The nanobody covers a patch on the HSR domain of the mouse autoimmune regulator made up of the N-terminal helix, a helix from later in the chain and the C-terminal tail. Hydrophobic side chains fill much of this surface, with charged ones around them. All structures and binding outcomes described here are computed predictions, and none comes from an experiment.

Target sequence: MAGGDGMLRRLLRLHRTEIAVAIDSAFPLLHALADHDVVPEDKFQETLRLKEKEGCPQAFHALLSWLLTRDSGAILDFWRILFKDYNLERYSRLHSILDGFPKDVD

Starting nanobody sequence: EVQLVESGGGLVKPGGSLRLSCAASGFTFSRAWNFWFRQAPGKEREFVSAIYTNGSTFYADSVKGRFTISRDNAKNSLYLQMNSLRAEDTAVYYCVTLLVRRGRLEEYWGQGTLVTVSS

The two are predicted to dock like this:
């Protein structure tokens, strides 16, 4: 049963392909997700194998599809890690996705 | 400086009620996405409820119909009304906020408030 966080899961589903296309290298995003226990070791290795076989965008599309079945805490952690400075620097196309989040503006 | 301070936790018998509060400073709740999460001893963090900038609310299936999230913009405060409490609701409850500041997604957590449901 999907978690009840609604908006975070909906945003991931909405942007799944856009995120995957932005990820042209597994490092550092995949390794960061593994470091924070968002992605377990078997899924980490599966994603690396799929990257070699199909390419990075396809591997990450599969990973994000799997993540959509995870609990709300995992999805929250995913968004936090995705937008860490080093990921935003490495994958500059992610900035447009950040626009969908609430801003502290007057 | 952003601060979130939860209060209202305590010991309550099964079937009882509690109202949790979270006072925010350093930002305006109505401009952010606000959540209640909980963590029971030895368990992972669990989503409880959310209220979004447009006022829409979402609940975990396990609390739907028993818990109500609300926001008082004048007091810059978030609330969780918990009714028909069960032993399984025992946890530390956290106020959580997501907000973009200076081009970054900021995630703020309060210190938590303990709710114990026991006979």
């Amino acid at each position: 049963m999907a978690g009840g966080d609604g908006m975070l899961r909906r945003l991931l589903r909405l942007h799944r392909t856009e995120i995957a296309v932005a990820i042209d290298s597994a490092f550092p995003l995949l390794h960061a997700l593994a470091d924070h226990d968002v992605v377990p070791e078997d899924k980490f290795q599966e994603t690396l194998r799929l990257k070699e076989k199909e390419g990075c965008p396809q591997a990450f599309h599969a990973l994000l599809s799997w993540l959509l079945t995870r609990d709300s805490g995992a999805i929250l952690d995913f968004w936090r890690i995705l937008f860490k400075d080093y990921n935003l620097e490495r994958y500059s196309r992610l900035h447009s996705i950040l626009d969908g989040f609430p801003k502290d503006v007057d | 400086e952003v601060q979130l301070v939860e209060s209202g936790g305590g010991l309550v018998k099964p079937g009882g009620s509690l109202r949790l509060s979270c006072a925010a400073s350093g930002f305006t709740f109505s401009r952010a996405w606000n959540f209640w999460f909980r963590q029971a001893p030895g368990k992972e963090r669990e989503f409880v409820s959310a209220i979004y900038t447009n006022g829409s609310t979402f609940y975990a299936d396990s609390v739907k119909g028993r818990f109500t999230i609300s926001r008082d913009n004048a007091k810059n405060s978030l609330y969780l009304q918990m009714n028909s409490l069960r032993a399984e609701d025992t946890a530390v409850y956290y106020c959580v906020t997501l907000l973009v500041r200076r081009g970054r997604l900021e995630e703020y957590w309060g210190q938590g408030t303990l709710v114990t449901v026991s006979s």

Residues are numbered sequentially along each chain, not by an antibody scheme. Each step edits the reference, meaning the best nanobody so far, and is compared with it.

What happens when p.Arg31Asn in CDR1 is combined with p.Arg104Gly in CDR3?

Result: Predicted binding is greatly reduced, and neither edit is kept. In the reference, binder Arg31 forms a salt bridge with target Asp106, and binder Arg104 forms another with target Asp85. The edited nanobody has no reliable pose. Lost charge pairs or a looser CDR3 could be responsible, but this step cannot separate the edits.

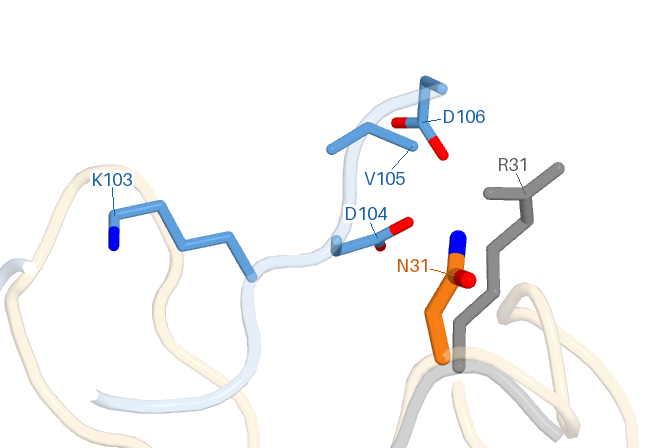
The p.Arg31Asn site beside target Lys103 to Asp106, with the old side chain gray, the new one orange and target residues blue. Each close-up shows one of several predicted models, with close polar atoms joined by dashes; a bond that most other predictions lack is treated as absent in the text.

How does the nanobody fare with p.Gly103Tyr in CDR3?

Result: The edit is expected to hurt. The glycine only grazes target Leu88 and Leu98, and the tyrosine does no more against target Leu98 and Asp99. The contacts, including some gained elsewhere, do not explain the decline. The starting design remains the reference.

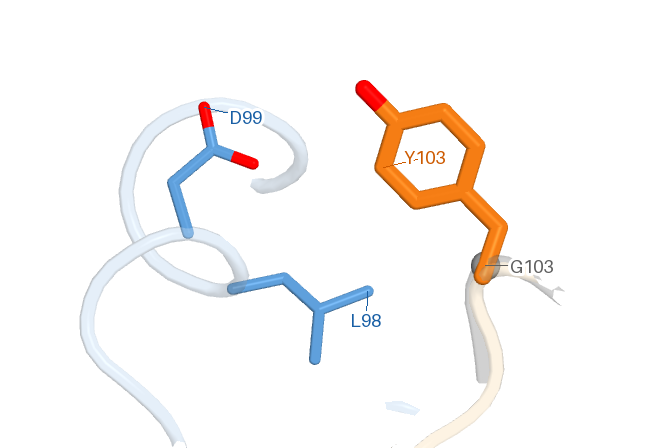
The p.Gly103Tyr site with target Leu98 and Asp99.

What follows from pairing p.Arg31Asn in CDR1 with p.Glu107Asp in CDR3?

Result: Predicted affinity is higher, and both edits enter the reference. Binder Asn31 gives up the salt bridge to target Asp106 and the hydrogen bond to the backbone of target Val105, merely brushing the tail. Binder Asp107, one methylene shorter than glutamate, still rests against target Leu76 and pairs with target Arg80. Nearby, binder Leu98 gains contact with target Phe101, which may reflect a closer fit of CDR3.

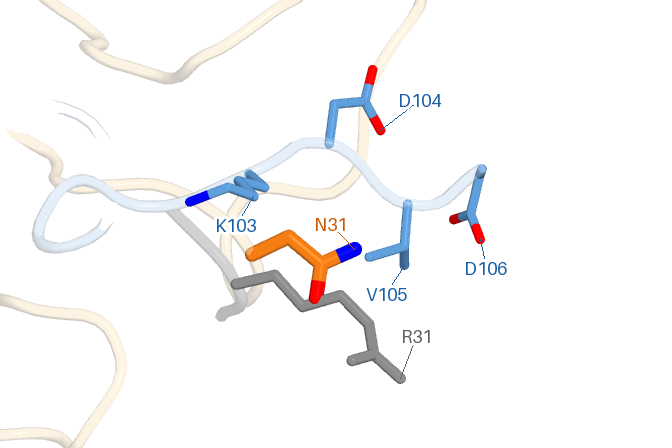
A view of p.Arg31Asn near target Lys103 to Asp106.

Does p.Asn31Gln in CDR1 make a difference?

Result: Predicted binding is essentially unchanged, so the reference keeps Asn31. Both amides only skim the target's tail around Pro102 to Val105, and the extra length of glutamine apparently finds no firm partner.

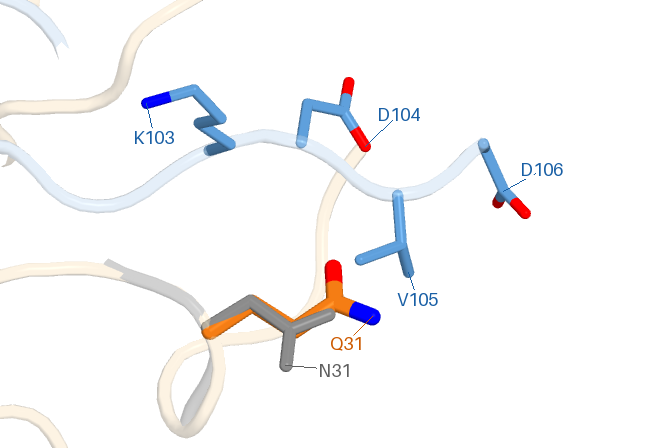
The p.Asn31Gln edit alongside target Lys103 to Asp106.

What does p.Gly103Tyr in CDR3 do in the present reference?

Result: It is predicted to weaken binding and is dropped. Like glycine, the tyrosine scarcely meets target Leu88 and Leu98, while binder Arg104 loses its salt bridge to target Asp85 and binder Phe37 its contact with target Leu76. With a decline in two backgrounds, one inference is that glycine permits a loop shape that tyrosine disfavors.

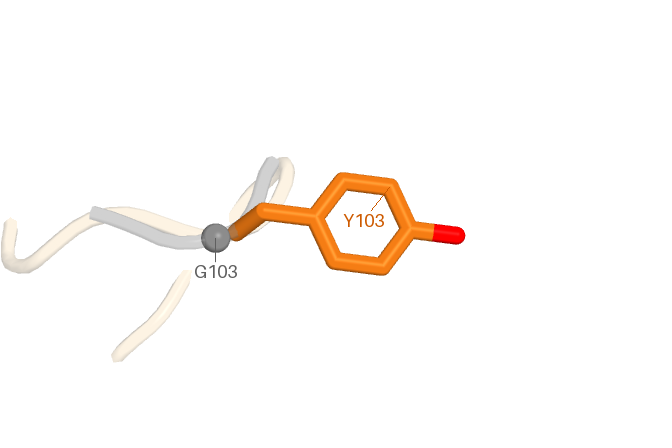
The p.Gly103Tyr site, with no target residue close enough to be drawn.

What is the effect of p.Phe58Gln in CDR2 together with p.Leu98Arg in CDR3?

Result: Predicted affinity is lower, and the reference stands. Binder Gln58 trades the ring's packing against target Gly6 and Arg10 for hydrogen bonds to target Arg10 and the backbone of target Asp5. Binder Arg98 loses the leucine's close fit against target Leu8 and Phe101, and the pose shifts. A charge in that hydrophobic spot is a plausible cause, although neither edit is tested alone.

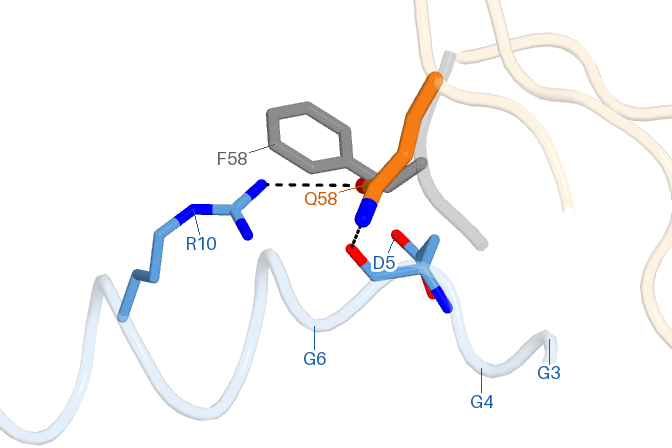
The p.Phe58Gln edit with target Gly3 to Gly6 and Arg10.

How do p.Ala32Ile in CDR1 and p.Val100Glu in CDR3 affect binding?

Result: They are predicted to diminish it sharply and are not kept. Binder Ala32 hardly reaches the target, but binder Val100 nestles among target Leu98, Phe101, Pro102 and Lys103, with backbone hydrogen bonds to target Pro102 and Asp104. The variant cannot be placed with confidence. Glutamate probably suits this largely nonpolar site poorly, though the bulkier isoleucine may contribute.

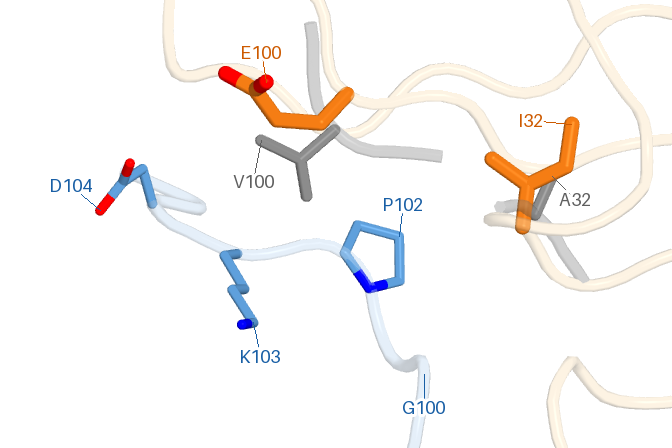
The p.Val100Glu and p.Ala32Ile edits with target Gly100 and Pro102 to Asp104.

What comes of the neighboring CDR3 edits p.Leu99Val and p.Val100Asp?

Result: Predicted affinity is far lower, leaving the reference as it is. Binder Leu99 normally lies against target Pro102 and Asp104, beside the backbone pairing made by binder Val100. No dependable pose emerges after the edits. This again suggests that an acid fits binder position 100 badly, but the change at 99 may share the blame.

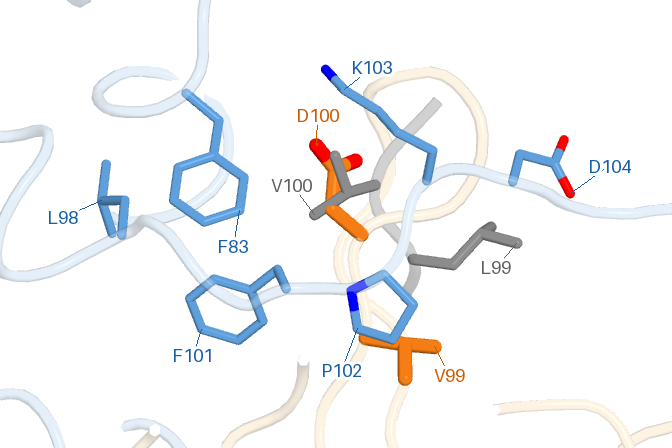
The p.Val100Asp and p.Leu99Val edits with target Phe83, Leu98 and Phe101 to Asp104.

How does binding respond to p.Trp33Ile in CDR1?

Result: This edit is expected to hurt badly and is discarded. The tryptophan spans target Met7, Leu8 and Leu11 in the first helix and target Phe101 and Pro102 in the tail. Isoleucine keeps only the tail contacts, in a different pose. Hydrophobicity alone seems insufficient without the indole's reach across both segments.

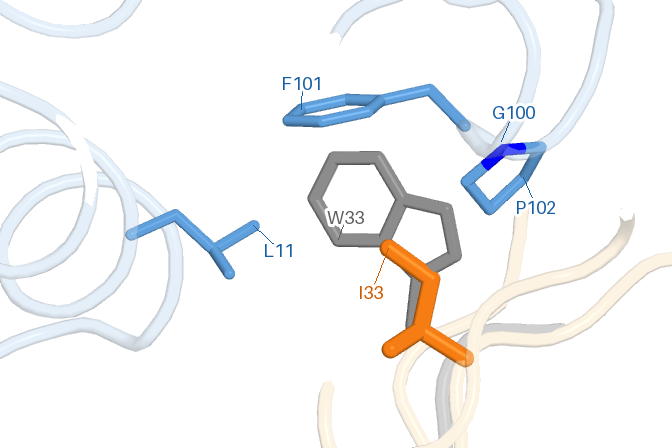
The p.Trp33Ile site with target Leu11 and Gly100 to Pro102.

What happens with p.Arg101His and p.Leu105Trp, both in CDR3?

Result: Predicted binding is much reduced, and neither edit is kept. In the reference, binder Arg101 pairs with target Asp104, while binder Leu105 sits against the target's aromatic Trp79, Phe83 and Phe101. The variant lacks a trustworthy pose. Mostly neutral histidine may forfeit the salt bridge, and tryptophan may crowd the aromatic cluster.

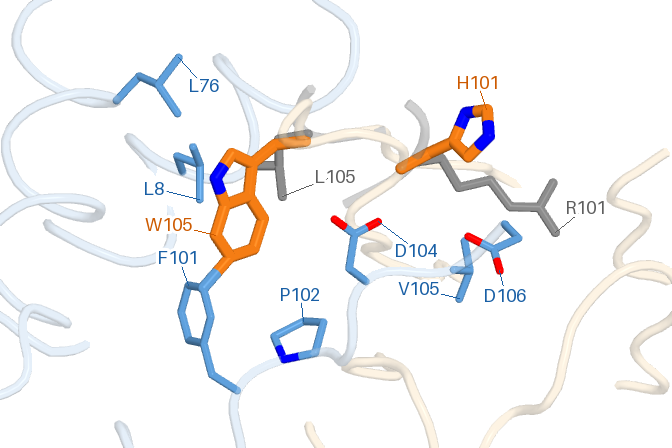
The p.Leu105Trp and p.Arg101His edits with target residues including Leu8, Leu76, Phe101 and Asp104.

Where do the CDR3 edits p.Val100Lys and p.Asp107Gln lead?

Result: They are predicted to weaken binding severely, so the reference holds. No convincing pose is found. Lysine brings a charge to the valine's nonpolar site by target Phe101, and neutral glutamine cannot reproduce the aspartate's salt bridge with target Arg80. Either change could account for the loss.

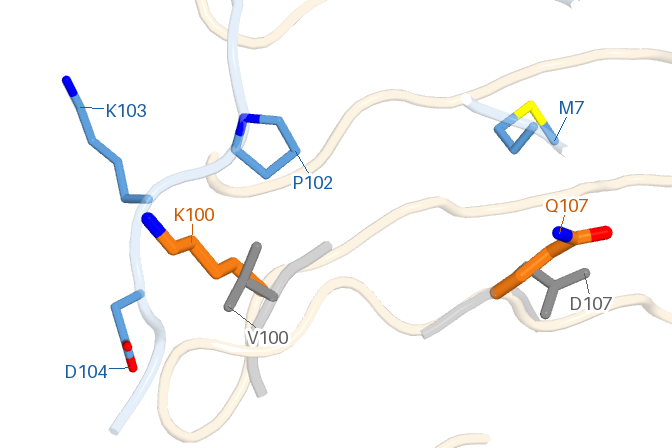
The p.Val100Lys and p.Asp107Gln edits with target Met7 and Pro102 to Asp104.

How does p.Trp33Met in CDR1 perform alongside p.Leu105Phe in CDR3?

Result: Predicted affinity is much lower, and the pair is set aside. Both original side chains touch target Phe101 within the hydrophobic patch, and the variant has no reliable placement. Methionine may cover too little of the tryptophan's surface, while a rigid phenyl ring may fit poorly against target Trp79 and Phe83.

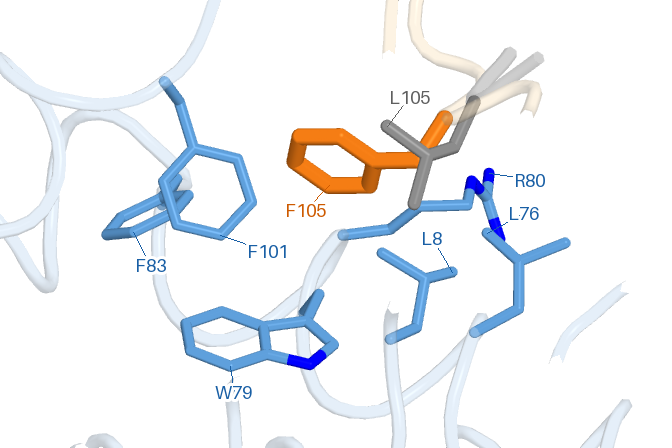
The p.Leu105Phe site with target Leu8, Leu76, Trp79, Arg80, Phe83 and Phe101.

What do p.Leu99Trp and p.Arg104His in CDR3 change?

Result: Predicted binding stays about the same, and the reference is retained. Binder Trp99 keeps the leucine's contact with target Pro102 but not with target Asp104. Binder His104 loses the salt bridge to target Asp85, touching that region only lightly. Elsewhere, binder Arg101 loses its bridge to target Asp104 while binder Glu44 gains one to target Arg70. The lost bridges may be dispensable, or gains may offset them.

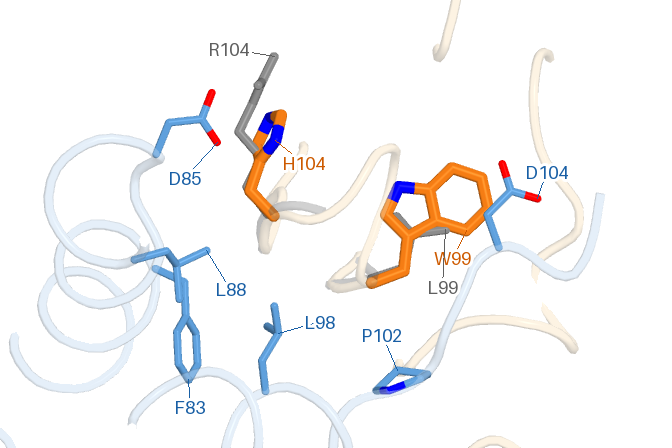
The p.Arg104His and p.Leu99Trp edits with target residues including Phe83, Asp85, Pro102 and Asp104.

What if p.Asp107Glu restores the starting residue at this CDR3 position?

Result: The reversal is predicted to diminish binding, so the reference keeps Asp107. Both acids contact target Leu76, pair with target Arg80 and lie near the like charge of target Asp77. However, binder Leu98 loses its contact with target Phe101, even as new hydrogen bonds appear elsewhere. This single edit isolates a preference for aspartate, perhaps because the shorter chain lets CDR3 settle closer.

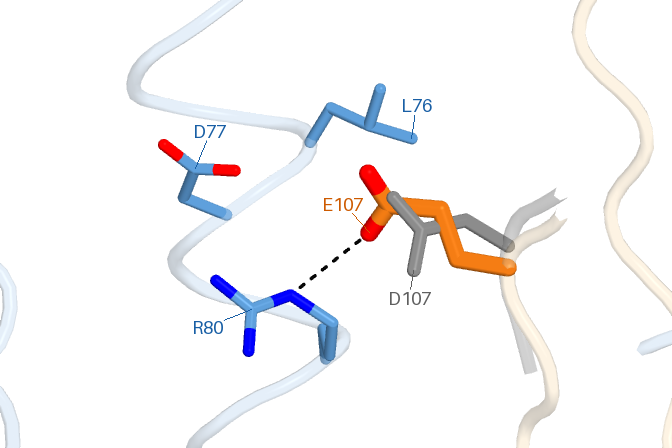
The p.Asp107Glu edit with target Leu76, Asp77 and Arg80.

How does p.Arg104Thr in CDR3 compare with the reference?

Result: It is predicted to strengthen binding and is carried forward. The arginine's salt bridge to target Asp85 gives way to threonine packing against target Lys84 and Asp85. A compact, branched side chain may fit this edge better and steady the loop in a way that glycine would not.

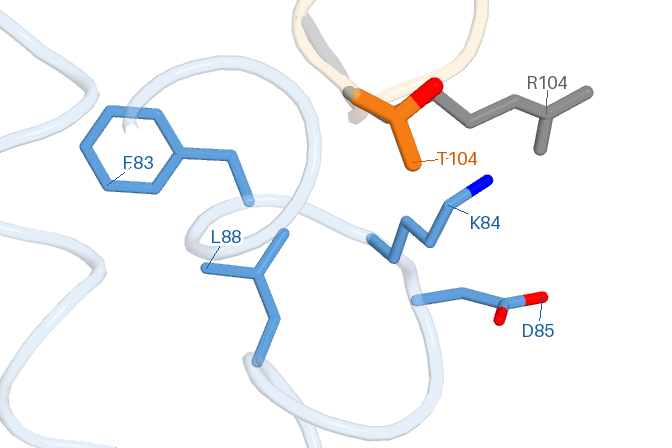
The p.Arg104Thr site with target Phe83, Lys84, Asp85 and Leu88.

What do the CDR1 edits p.Thr28Asn and p.Trp33Val do together?

Result: Predicted binding is sharply reduced, and the reference stays in place. Binder Thr28 only grazes target Asp104 and Asp106, and the asparagine makes no lasting contact. Binder Val33 retains just target Pro102 from the tryptophan's partners, and the nanobody sits differently. The resemblance to p.Trp33Ile suggests that losing the indole is the main cause.

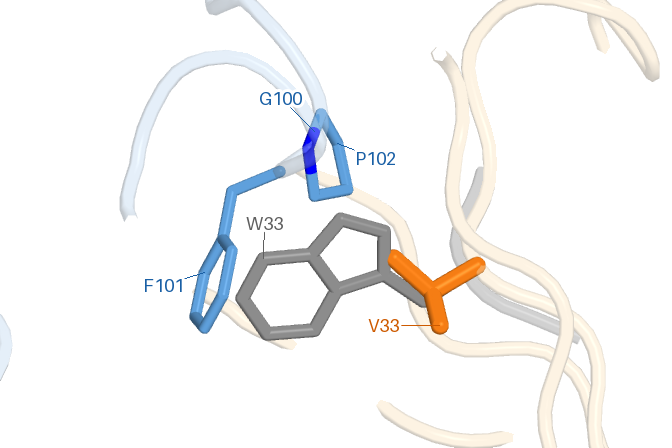
The p.Trp33Val site with target Gly100, Phe101 and Pro102.

What is the outcome of p.Phe58Asp in CDR2 with p.Leu99Met in CDR3?

Result: Predicted binding is improved, and this design becomes the reference. Where the phenylalanine simply leans on target Arg10, binder Asp58 forms a salt bridge with it and also contacts target Gly6. Binder Met99 stays against target Asp104 but loses the leucine's contact with target Pro102. The new charge pair is a plausible explanation, although the two edits are not separated.

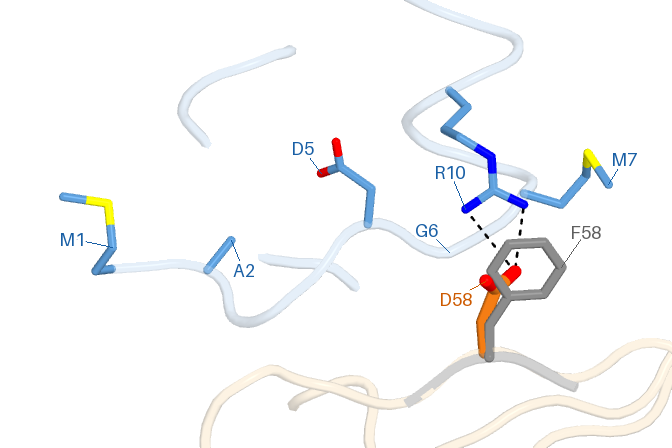
The p.Phe58Asp edit with target residues including Asp5, Gly6, Met7 and Arg10.

This reference is the best design overall, with far higher predicted affinity than the start and a confidently modelled interface. It carries p.Arg31Asn, p.Phe58Asp, p.Leu99Met, p.Arg104Thr and p.Glu107Asp.

Final nanobody sequence: EVQLVESGGGLVKPGGSLRLSCAASGFTFSNAWNFWFRQAPGKEREFVSAIYTNGSTDYADSVKGRFTISRDNAKNSLYLQMNSLRAEDTAVYYCVTLMVRRGTLEDYWGQGTLVTVSS

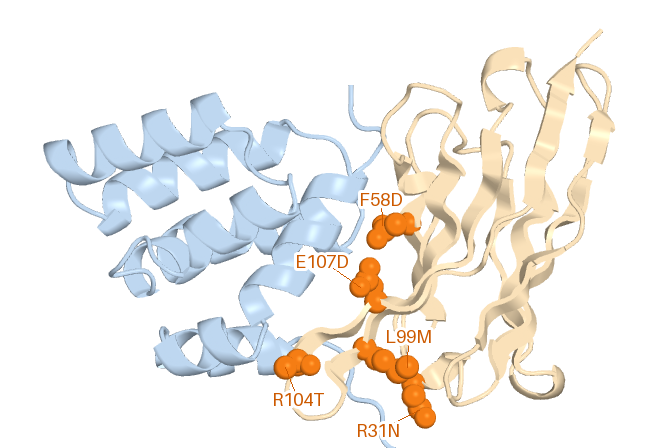
The whole final complex, with the target pale blue, the binder pale orange and side chains that differ from the start as orange spheres.

For this target, the predictions favor a hydrophobic core gathered around target Phe101. Binder Trp33 spans the first helix and the tail, binder Val100 pairs with the tail's backbone, and binder Leu98 and Leu105 fill neighboring nonpolar sites. Binder Phe35, Phe37, Arg45, Phe47 and Tyr52 add contacts that no step tests directly.

Around the core, the predictions favor short side chains: aspartate at binder position 107 facing target Arg80, threonine at 104 beside target Lys84 and Asp85, and aspartate at 58 facing target Arg10, the last seen only together with binder Met99. Binder positions 31 and 99 appear more tolerant. The predictions argue against shrinking binder Trp33 or replacing binder Gly103 with tyrosine. Less certainly, because the evidence comes from paired edits, they also disfavor a charge at binder position 100, arginine at 98, glycine at 104 and an aromatic ring at 105.